Q: The target is a putative transcriptional regulator from Coprothermobacter.

Target sequence: MLEDNNDLTSKSTNELLACTDSASMEVFRALFRLIRVHGQLVFRMTAQKGFFPGQAVAVSAIARKPGISQRELADCLHVAPPTVANMLKSLEKAGFVEKKIDSVDQRFVRLQLTEKGVNAAENVDKIFSEICEVSLEGLDDEKKQVLIDLLSKITENMMRHLNNLGGASKDDKTAQ

Starting nanobody: EVQLVESGGGLVQAGGSLRLSCVASGITVSKAYLAWYRQPPGNERDWVATIIRSGTYYADSVKGRFTVSRDNAKNTLYLQMNSLEPEDTATYYCWDLRHQIWGQGTLVTVSS

Backbone model:
Amino acid sequence: MLEDNNDLTSKSTNELLACTDSASMEVFRALFRLIRVHGQLVFRMTAQKGFFPGQAVAVSAIARKPGISQRELADCLHVAPPTVANMLKSLEKAGFVEKKIDSVDQRFVRLQLTEKGVNAAENVDKIFSEICEVSLEGLDDEKKQVLIDLLSKITENMMRHLNNLGGASKDDKTAQ
Amino acid sequence: EVQLVESGGGLVQAGGSLRLSCVASGITVSKAYLAWYRQPPGNERDWVATIIRSGTYYADSVKGRFTVSRDNAKNTLYLQMNSLEPEDTATYYCWDLRHQIWGQGTLVTVSS
């Protein structure tokens, strides 16, 4: 008989969340739910047009900067080079993207959308515009600005901590 | 059929401002994906800015100084260039993604 009445208090991820009835924990619960629901929305809307979310984001990035290099695309998407290389193989197979070897340095590959890729980029832009409109419904410009400020502050705190942990370069390449 | 015509280039002192225009025909600017590129003397063509339905995007070198806008009634794309530096000297081109068509370019010279 192994069915004993066990009064053991156990700690779990749910218990850690429950022990913080603080506003701080509720902020992070809201952020994680937002990220998950956003991902579900993007997936559903891109799937209706025959795209996977990764294809949609990459096609949009290439449309934004025609002739973007593979390295620049990886930087833009915040993914590792092997990930973008696999993504590009998928995009070429789907007929969205073609590669051109740079005329000056043949080690550089420039990315260009095919005609099918351009049509895809236009559909993706419509999808993301619709997501933006429906997601921000009921928020006026003042509330949008408050949200921008709050999220930026949280992001800056996290970035500062990351820099302290990793020994990342302190040289910032953004325009200053 | 599709044409892009740039204008508004010229000679300007460092720190000055200039507004470039790109008049389009055969396409509707409000629906188009348009970009500004520039080619410095003796160099490759560099991306400057892009305007699409969802927003505008800028190269790091011009962010905060240059602004892209549309005038849908005049079917025209603008590039407002402020705080110009000698490094901004280039021929500026308007580009349409869908038709992959360049304008003829307009020369901007920034003197110190």
């Amino acid at each position: 008989m192994l069915e004993d009445n066990n009064d053991l208090t156990s700690k779990s991820t749910n218990e850690l969340l429950a022990c913080t009835d603080s506003a701080s924990m509720e902020v992070f619960r809201a952020l994680f739910r937002l990220i998950r629901v956003h991902g579900q929305l993007v997936f559903r809307m891109t799937a209706q047009k025959g795209f996977f979310p990764g294809q949609a984001v990459a096609v949009s990035a290439i449309a934004r900067k025609p002739g973007i290099s593979q390295r620049e695309l990886a930087d833009c998407l915040h993914v590792a080079p092997p990930t973008v290389a696999n993504m590009l193989k998928s995009l070429e197979k789907a007929g969205f993207v073609e590669k051109k070897i740079d005329s000056v340095d043949q080690r550089f590959v420039r990315l260009q959308l095919t005609e099918k890729g351009v049509n895809a980029a236009e559909n993706v832009d419509k999808i993301f515009s619709e997501i933006c409109e429906v997601s921000l419904e009921g928020l006026d410009d003042e509330k949008k600005q408050v949200l921008i400020d709050l999220l930026s502050k949280i992001t800056e705190n996290m970035m500062r901590h990351l820099n302290n942990l990793g020994g990342a370069s302190k040289d910032d390449k953004t325009a200053q | 059929e599709v044409q892009l015509v740039e204008s508004g280039g010229g000679l300007v002192q460092a720190g000055g401002s200039l507004r470039l225009s790109c008049v389009a025909s055969g396409i509707t600017v409000s629906k188009a994906y348009l970009a500004w590129y520039r080619q410095p003397p003796g160099n490759e063509r560099d991306w400057v800015a892009t305007i699409i339905r969802s927003g505008t995007y800028y190269a790091d070198s011009v962010k905060g100084r240059f602004t892209v806008s549309r005038d849908n009634a005049k079917n025209t794309l603008y590039l407002q260039m402020n705080s110009l530096e000698p490094e901004d000297t280039a021929t500026y081109y308007c580009w349409d993604l869908r038709h992959q068509i360049w304008g003829q370019g307009t020369l901007v010279t920034v003197s110190s």

A: The structures here are modeled, so every effect on binding is a prediction rather than a measurement.

Q: Numbering each chain sequentially, what does L97T/R98D do in the binder's CDR3?

A: It gives a large predicted loss. In the starting design, which remains the template, Leu97 rests against target Ala63. Arg98 lies along target Val118, hydrogen-bonds to Asn119 and forms a salt bridge with Glu122. The variant cannot be placed reliably, so its contacts are unknown. Aspartate probably turns the attraction to Glu122 into repulsion, though the shorter threonine may contribute.

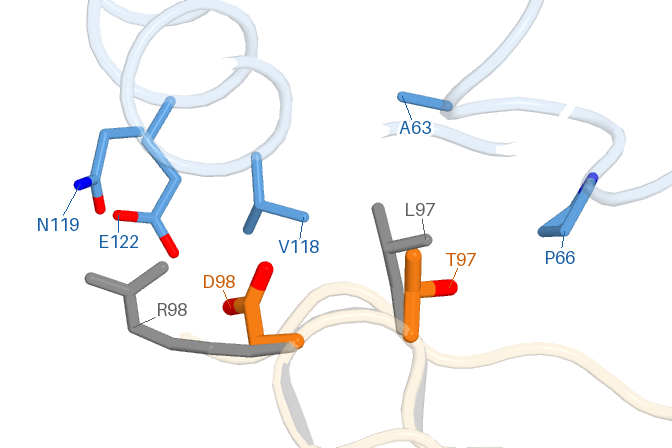
L97T/R98D laid onto the template's pose, with old side chains gray, new ones orange, and target Ala63, Val118, Asn119 and Glu122 blue. Throughout, dashed lines are the polar contacts of just the one model drawn; the description keeps to bonds found in a majority of the models.

Q: What about T50G/I52F/L97M, spanning CDR2 and CDR3?

A: Predicted affinity falls sharply, and no dependable binding mode emerges. The template's Thr50 lies against target Arg64 and hydrogen-bonds to its backbone, while Ile52 grazes target Asp125 and Leu97 meets Ala63. Glycine removes the threonine side chain, and phenylalanine and methionine may fit poorly, but these effects cannot be separated.

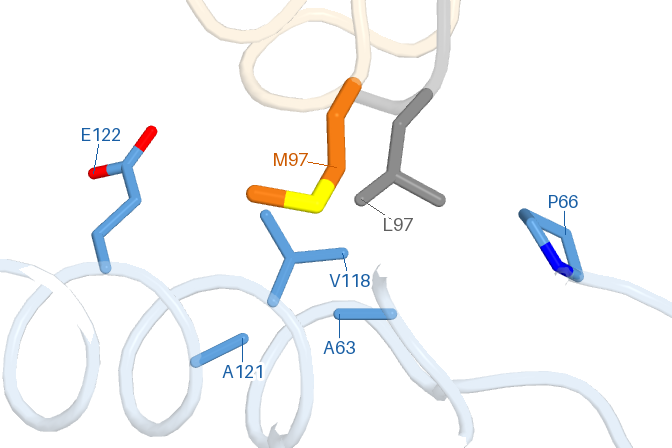
L97M beside target Ala63, Pro66 and Val118.

Q: How does Y33W/T50G/R98D fare?

A: It is strongly disfavored by the calculation, with no trustworthy placement. Tyr33 in CDR1 normally hydrogen-bonds to target Asp125 and the Ala121 backbone. Tryptophan is bulkier and lacks the hydroxyl, so it may break those bonds. The variant also gives up the Thr50 side chain and Arg98's salt bridge.

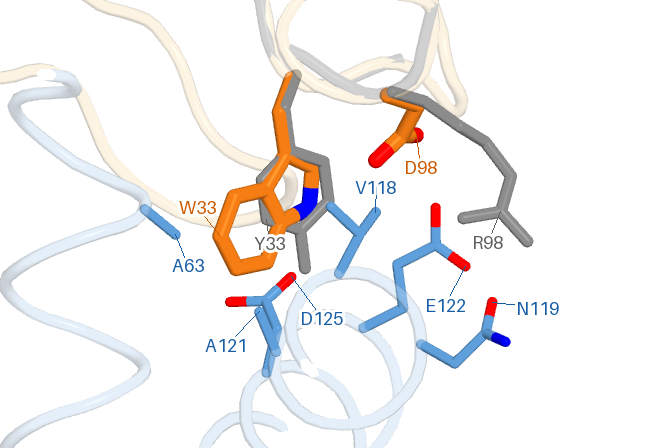
Y33W/R98D on the template's pose, near target Ala121, Glu122 and Asp125.

Q: And L97Q/R98K?

A: This brings a large predicted gain and becomes the template. Where leucine simply touched target Ala63, Gln97 hydrogen-bonds to its backbone and fits against Pro66 and Val118. Lys98 keeps the bonds to target Asn119 and Glu122 and adds contact with Glu115. Elsewhere, binder Tyr33 trades packing against target Asp125 for Val118 and Ala121, and binder Arg53 loses a backbone bond to Asp125. Glutamine's amide plausibly satisfies an available backbone group, but neither mutation can be credited alone.

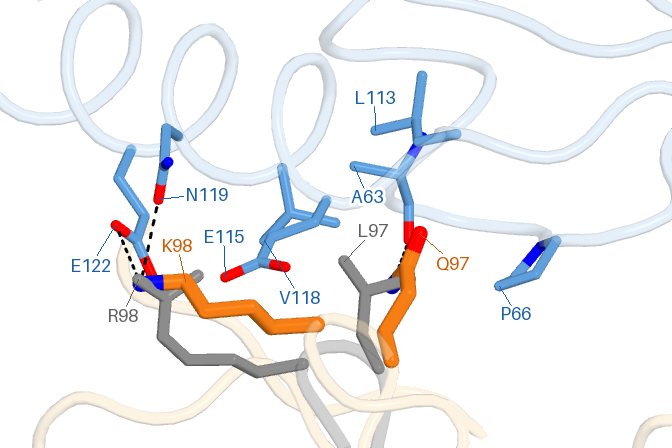
L97Q/R98K with target Ala63, Pro66, Glu115, Val118, Asn119 and Glu122.

Q: What follows from I52Q/S54H/Q97I?

A: It is predicted to be highly deleterious, and its position on the target is uncertain. In the template, Ile52 contacts target Ala63 and Arg64, and Ser54 skims Asp125. Isoleucine at binder position 97 has no amide to offer the target's Ala63 backbone, a likely cost, although the CDR2 mutations could matter too.

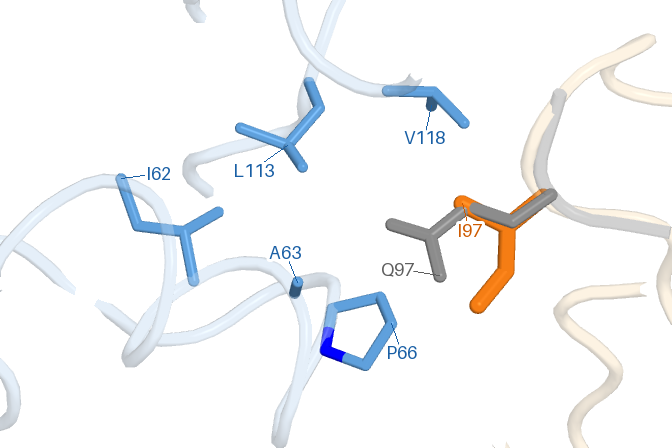
Q97I near target Ala63, Pro66 and Val118.

Q: What happens with T50D/Q100F?

A: Predicted affinity falls steeply, leaving no credible model of the complex. Both original residues make hydrogen bonds, Thr50 to the target's Arg64 backbone and CDR3's Gln100 to target Gln112. Aspartate may be costly to bury beside a backbone, and a phenylalanine ring cannot replace an amide's bonding.

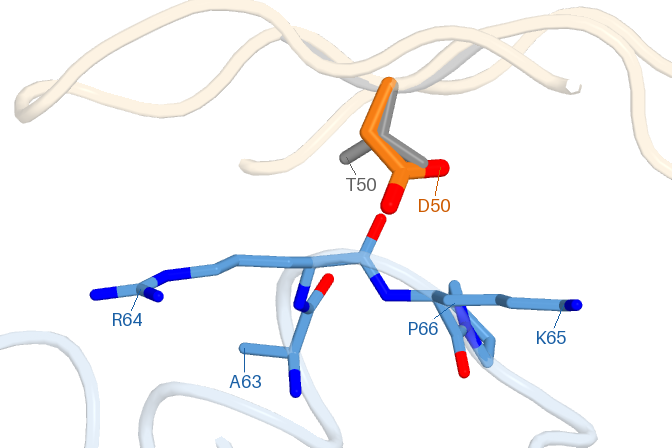
T50D on the template's pose, beside target Ala63, Arg64, Lys65 and Pro66.

Q: How does Y57D/K98Y/Q100V compare with the template?

A: The calculation strongly disfavors it and settles on no clear arrangement. The binder loses the CDR2 ring that lies against target Arg64, the positive charge paired with target Glu122, and the amide bonded to target Gln112. Any of these could be responsible.

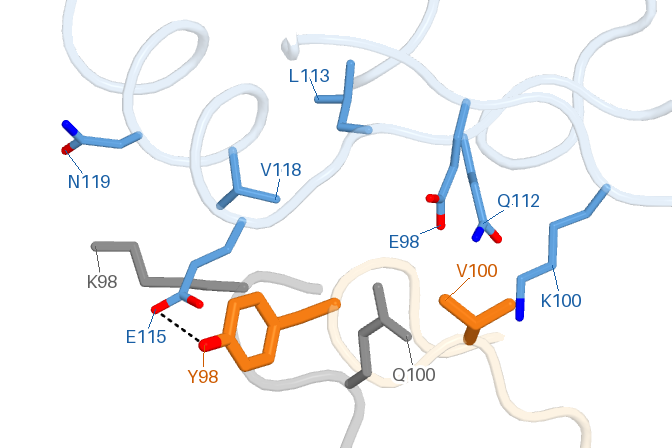
K98Y/Q100V with target Gln112, Glu115, Val118 and Asn119.

Q: What is the effect of I52D/K98D?

A: A large predicted loss, with the new contacts unresolved. Binder Ile52 sat against target Ala63 and Arg64, and Lys98 reached toward target Glu115 and Glu122. Aspartate at 98 would face that acidic helix, so repulsion is a reasonable inference, though Asp52 may add its own penalty.

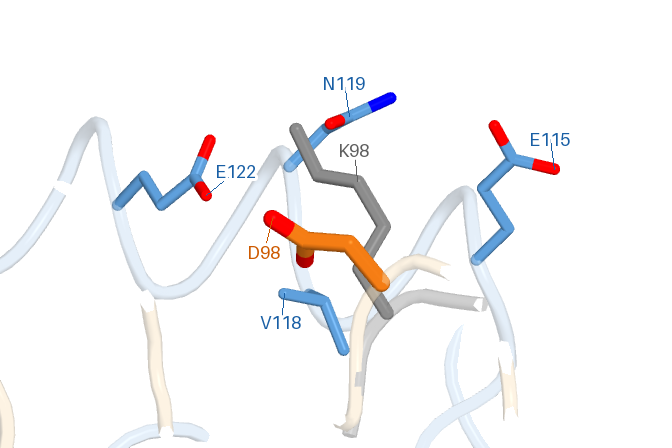
K98D on the template's pose, with target Glu115, Val118, Asn119 and Glu122.

Q: And R53P/S54F in CDR2?

A: Predicted affinity rises, making this the new template. Arg53 had leaned on target Asp125 and Lys126, whereas Pro53 makes no lasting contact. Phe54 now covers both residues and Ser129, where serine only brushed Asp125. Binder Tyr57 also gains a hydrogen bond to target Arg64. The broad ring may suit this helix surface while proline stiffens the loop, but their contributions are not isolated.

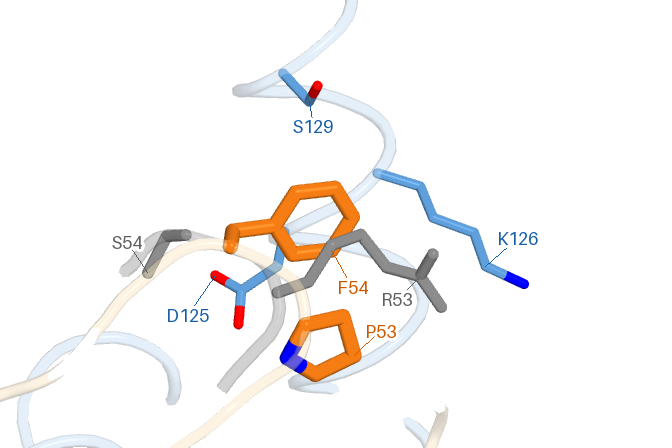
R53P/S54F beside target Asp125, Lys126 and Ser129.

Q: What does T28D/A32S do in CDR1?

A: It is predicted to be neutral, and the template stays. Neither position engages the target consistently before or after mutation, which probably explains why the added charge and hydroxyl matter so little.

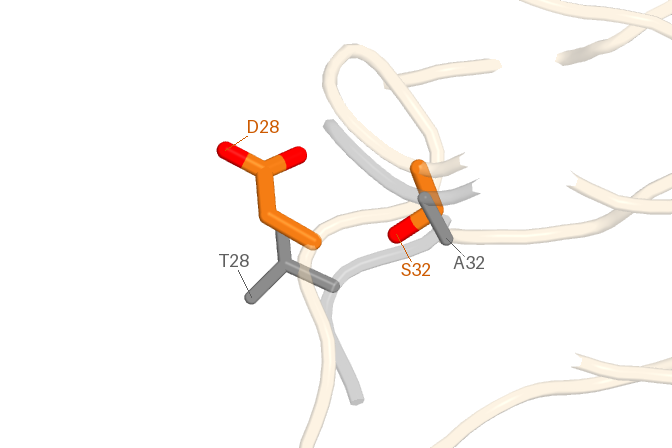
T28D/A32S, with no target residue close enough to draw.

Q: How about I52H/Y57E?

A: This variant is disfavored by the calculation. His52 sits more firmly against target Arg64 than isoleucine did. Glu57 also touches that arginine but loses tyrosine's hydrogen bond and forms no salt bridge, despite its complementary charge. Binder Tyr33 additionally loses its contacts with target Ala121, suggesting that the disturbance spreads beyond the mutated sites.

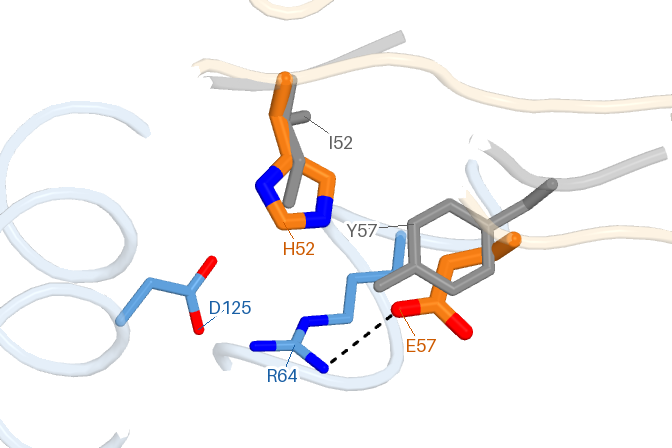
I52H/Y57E with target Arg64 and Asp125.

Q: What comes of F54K/Q100Y?

A: There is a large predicted loss. Lys54 forms a salt bridge with target Asp125 and a hydrogen bond to Ser60, but gives up the ring's contacts with Lys126 and Ser129 and approaches the positive Arg64. Tyr100 retains the template's hydrogen bonds to target Glu98 and the Leu113 backbone, yet merely rests against Gln112 instead of bonding to it. Lost packing, repulsion and that missing bond may together outweigh the new interactions.

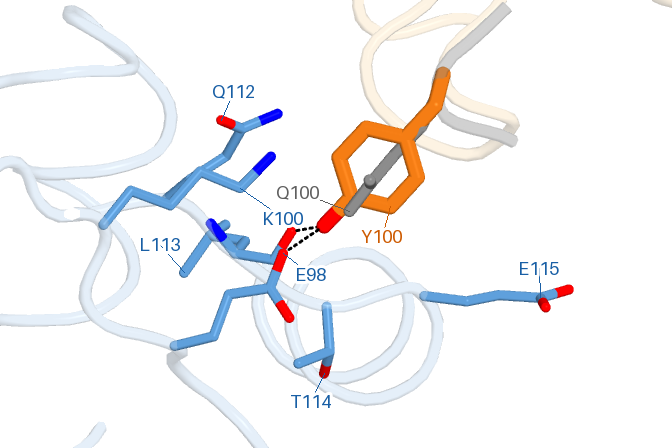
Q100Y near target Glu98, Gln112 and Leu113.

Q: What about T28D/I52T/H99R, with one mutation in each CDR?

A: It is predicted to be beneficial and is carried forward as the template. The contacts do not explain why. Ile52 only grazed target Arg64 and Asp125, Thr28 and His99 had no persistent partner on the target, and none of the replacements finds one.

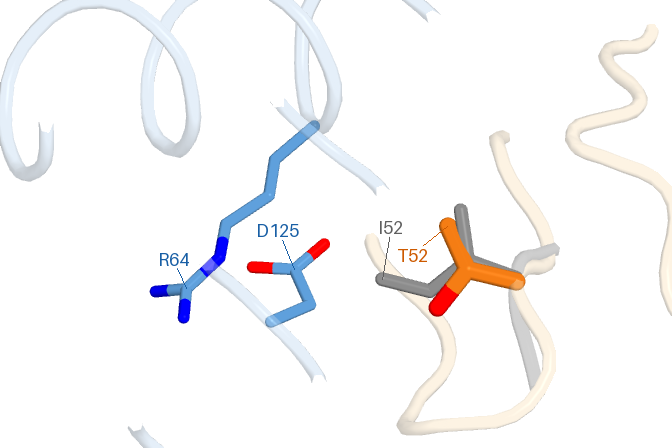
I52T with target Arg64 and Asp125.

Q: How does F54S/K98R turn out?

A: Predicted affinity falls. Arg98 reproduces lysine's contacts, including the salt bridge with target Glu122. Ser54, however, scarcely reaches target Asp125 and loses Lys126 and Ser129. The missing ring is therefore the likelier cause, although an effect of arginine cannot be excluded.

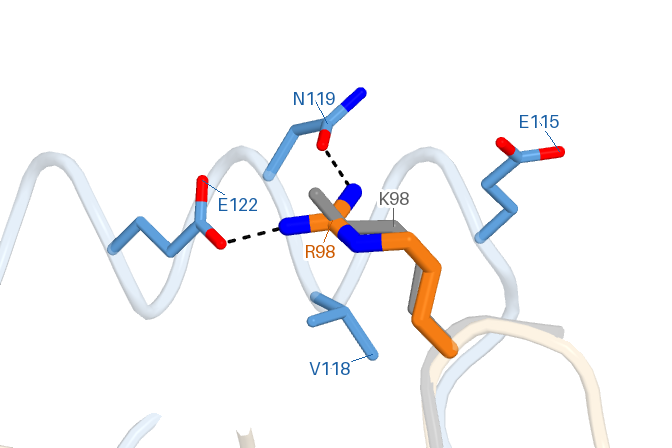
K98R beside target Glu115, Val118, Asn119 and Glu122.

Q: And F54S/Q100R?

A: This is predicted to be deleterious as well. Arg100 makes a salt bridge with target Glu98 and keeps the bond to the Leu113 backbone, but loses the one to Gln112. Ser54 again leaves the target helix largely uncovered. The shared F54S mutation points to the ring's value without proving it.

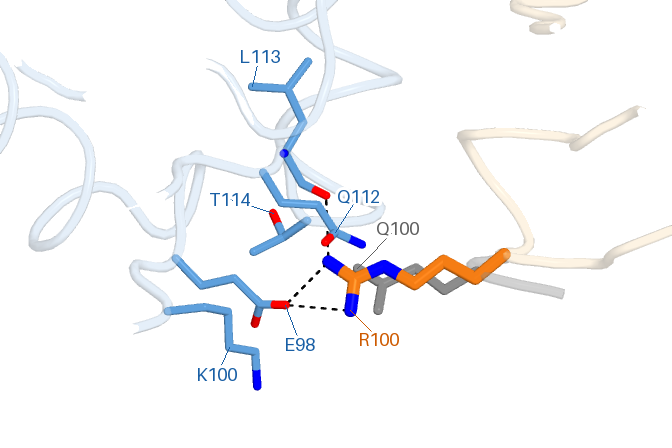
Q100R with target Glu98, Gln112 and Leu113.

Q: What is predicted for Y33F/F54P/K98E?

A: The calculation heavily disfavors it and finds no convincing fit. Phe33 lacks the hydroxyl that presumably bonds to target Asp125 and the Ala121 backbone. Pro54 removes the aromatic cover over the same helix, and binder Glu98 would bring a negative charge toward target Glu122. Each is a plausible liability.

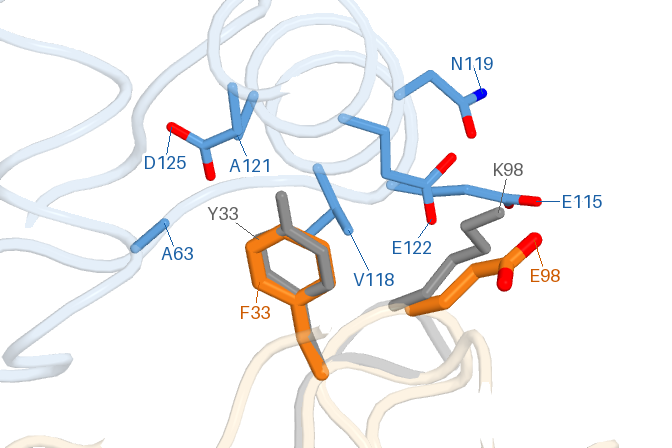
Y33F/K98E on the template's pose, near target Glu115, Ala121, Glu122 and Asp125.

Q: What does Y33D/Y57F do?

A: Predicted affinity falls markedly, and the variant's orientation is undetermined. The template's Tyr33 nestles against target Ala63, Ala121 and Glu122, where aspartate would probably be too short and repelled by nearby acids. Phe57 keeps a ring but lacks the hydroxyl for bonding to target Arg64, so it may contribute too.

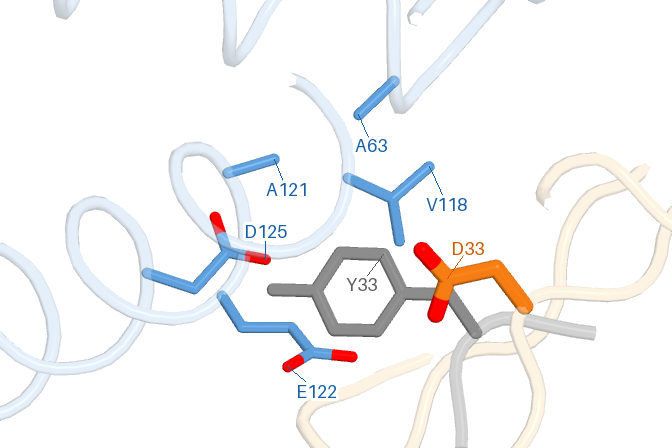
Y33D among target Ala63, Ala121, Glu122 and Asp125.

Q: And Y33S/T50K?

A: It is predicted to be strongly deleterious, with no reliable structure to inspect. Serine is probably too small to reproduce Tyr33's packing and hydrogen bonds. Lysine replaces the compact Thr50 with a long, positive side chain that could crowd or repel target Arg64 and Lys65.

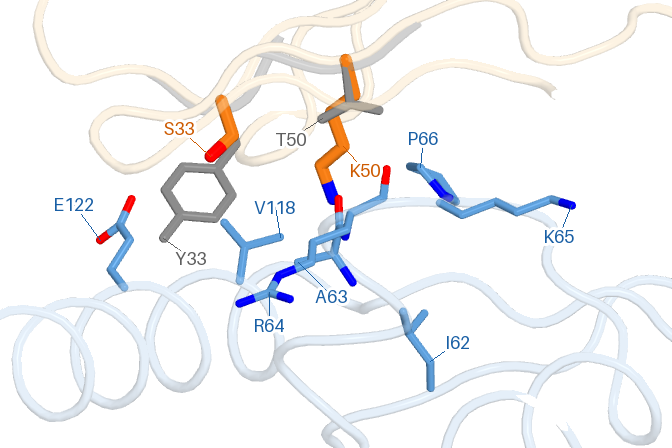
Y33S/T50K on the template's pose, with target Ala63, Arg64, Lys65 and Glu122.

Q: Which design is best overall?

A: The template carrying T28D/I52T/R53P/S54F/L97Q/R98K/H99R, which shows a large predicted gain over the start and a confidently modeled interface.

Final sequence: EVQLVESGGGLVQAGGSLRLSCVASGIDVSKAYLAWYRQPPGNERDWVATITPFGTYYADSVKGRFTVSRDNAKNTLYLQMNSLEPEDTATYYCWDQKRQIWGQGTLVTVSS

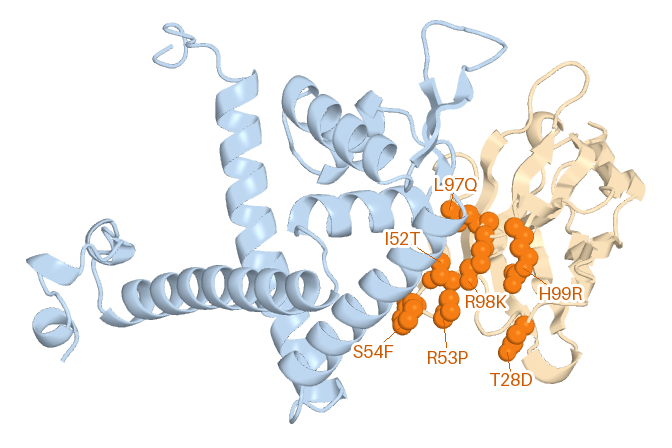
The whole final complex, with the target pale blue, the binder pale orange and side chains that differ from the start as orange spheres.

Q: What does this target want from a binder?

A: Along the target helix from Glu115 to Ser129, the predictions favor a binder with Tyr33 for packing and hydrogen bonds, Phe54 for broad aromatic contact, and a positive side chain at 98, lysine in the best design, to pair with target Glu122.

Around target Ala63 to Pro66, they favor neutral hydrogen-bonding groups. Binder Gln97, Thr50 and framework Tyr37 engage the backbone, while Tyr57 bonds to target Arg64 and framework Trp47 and Trp95 in CDR3 rest against target Pro66. Binder Gln100 extends the network to target Glu98, Gln112 and Leu113.

The predictions argue against acidic residues at binder positions 57 and 98, small or charged replacements for Phe54, and giving up the hydrogen bonds of Tyr33, Thr50, Gln97 or Gln100. Because every variant combines mutations, each of these preferences remains an inference.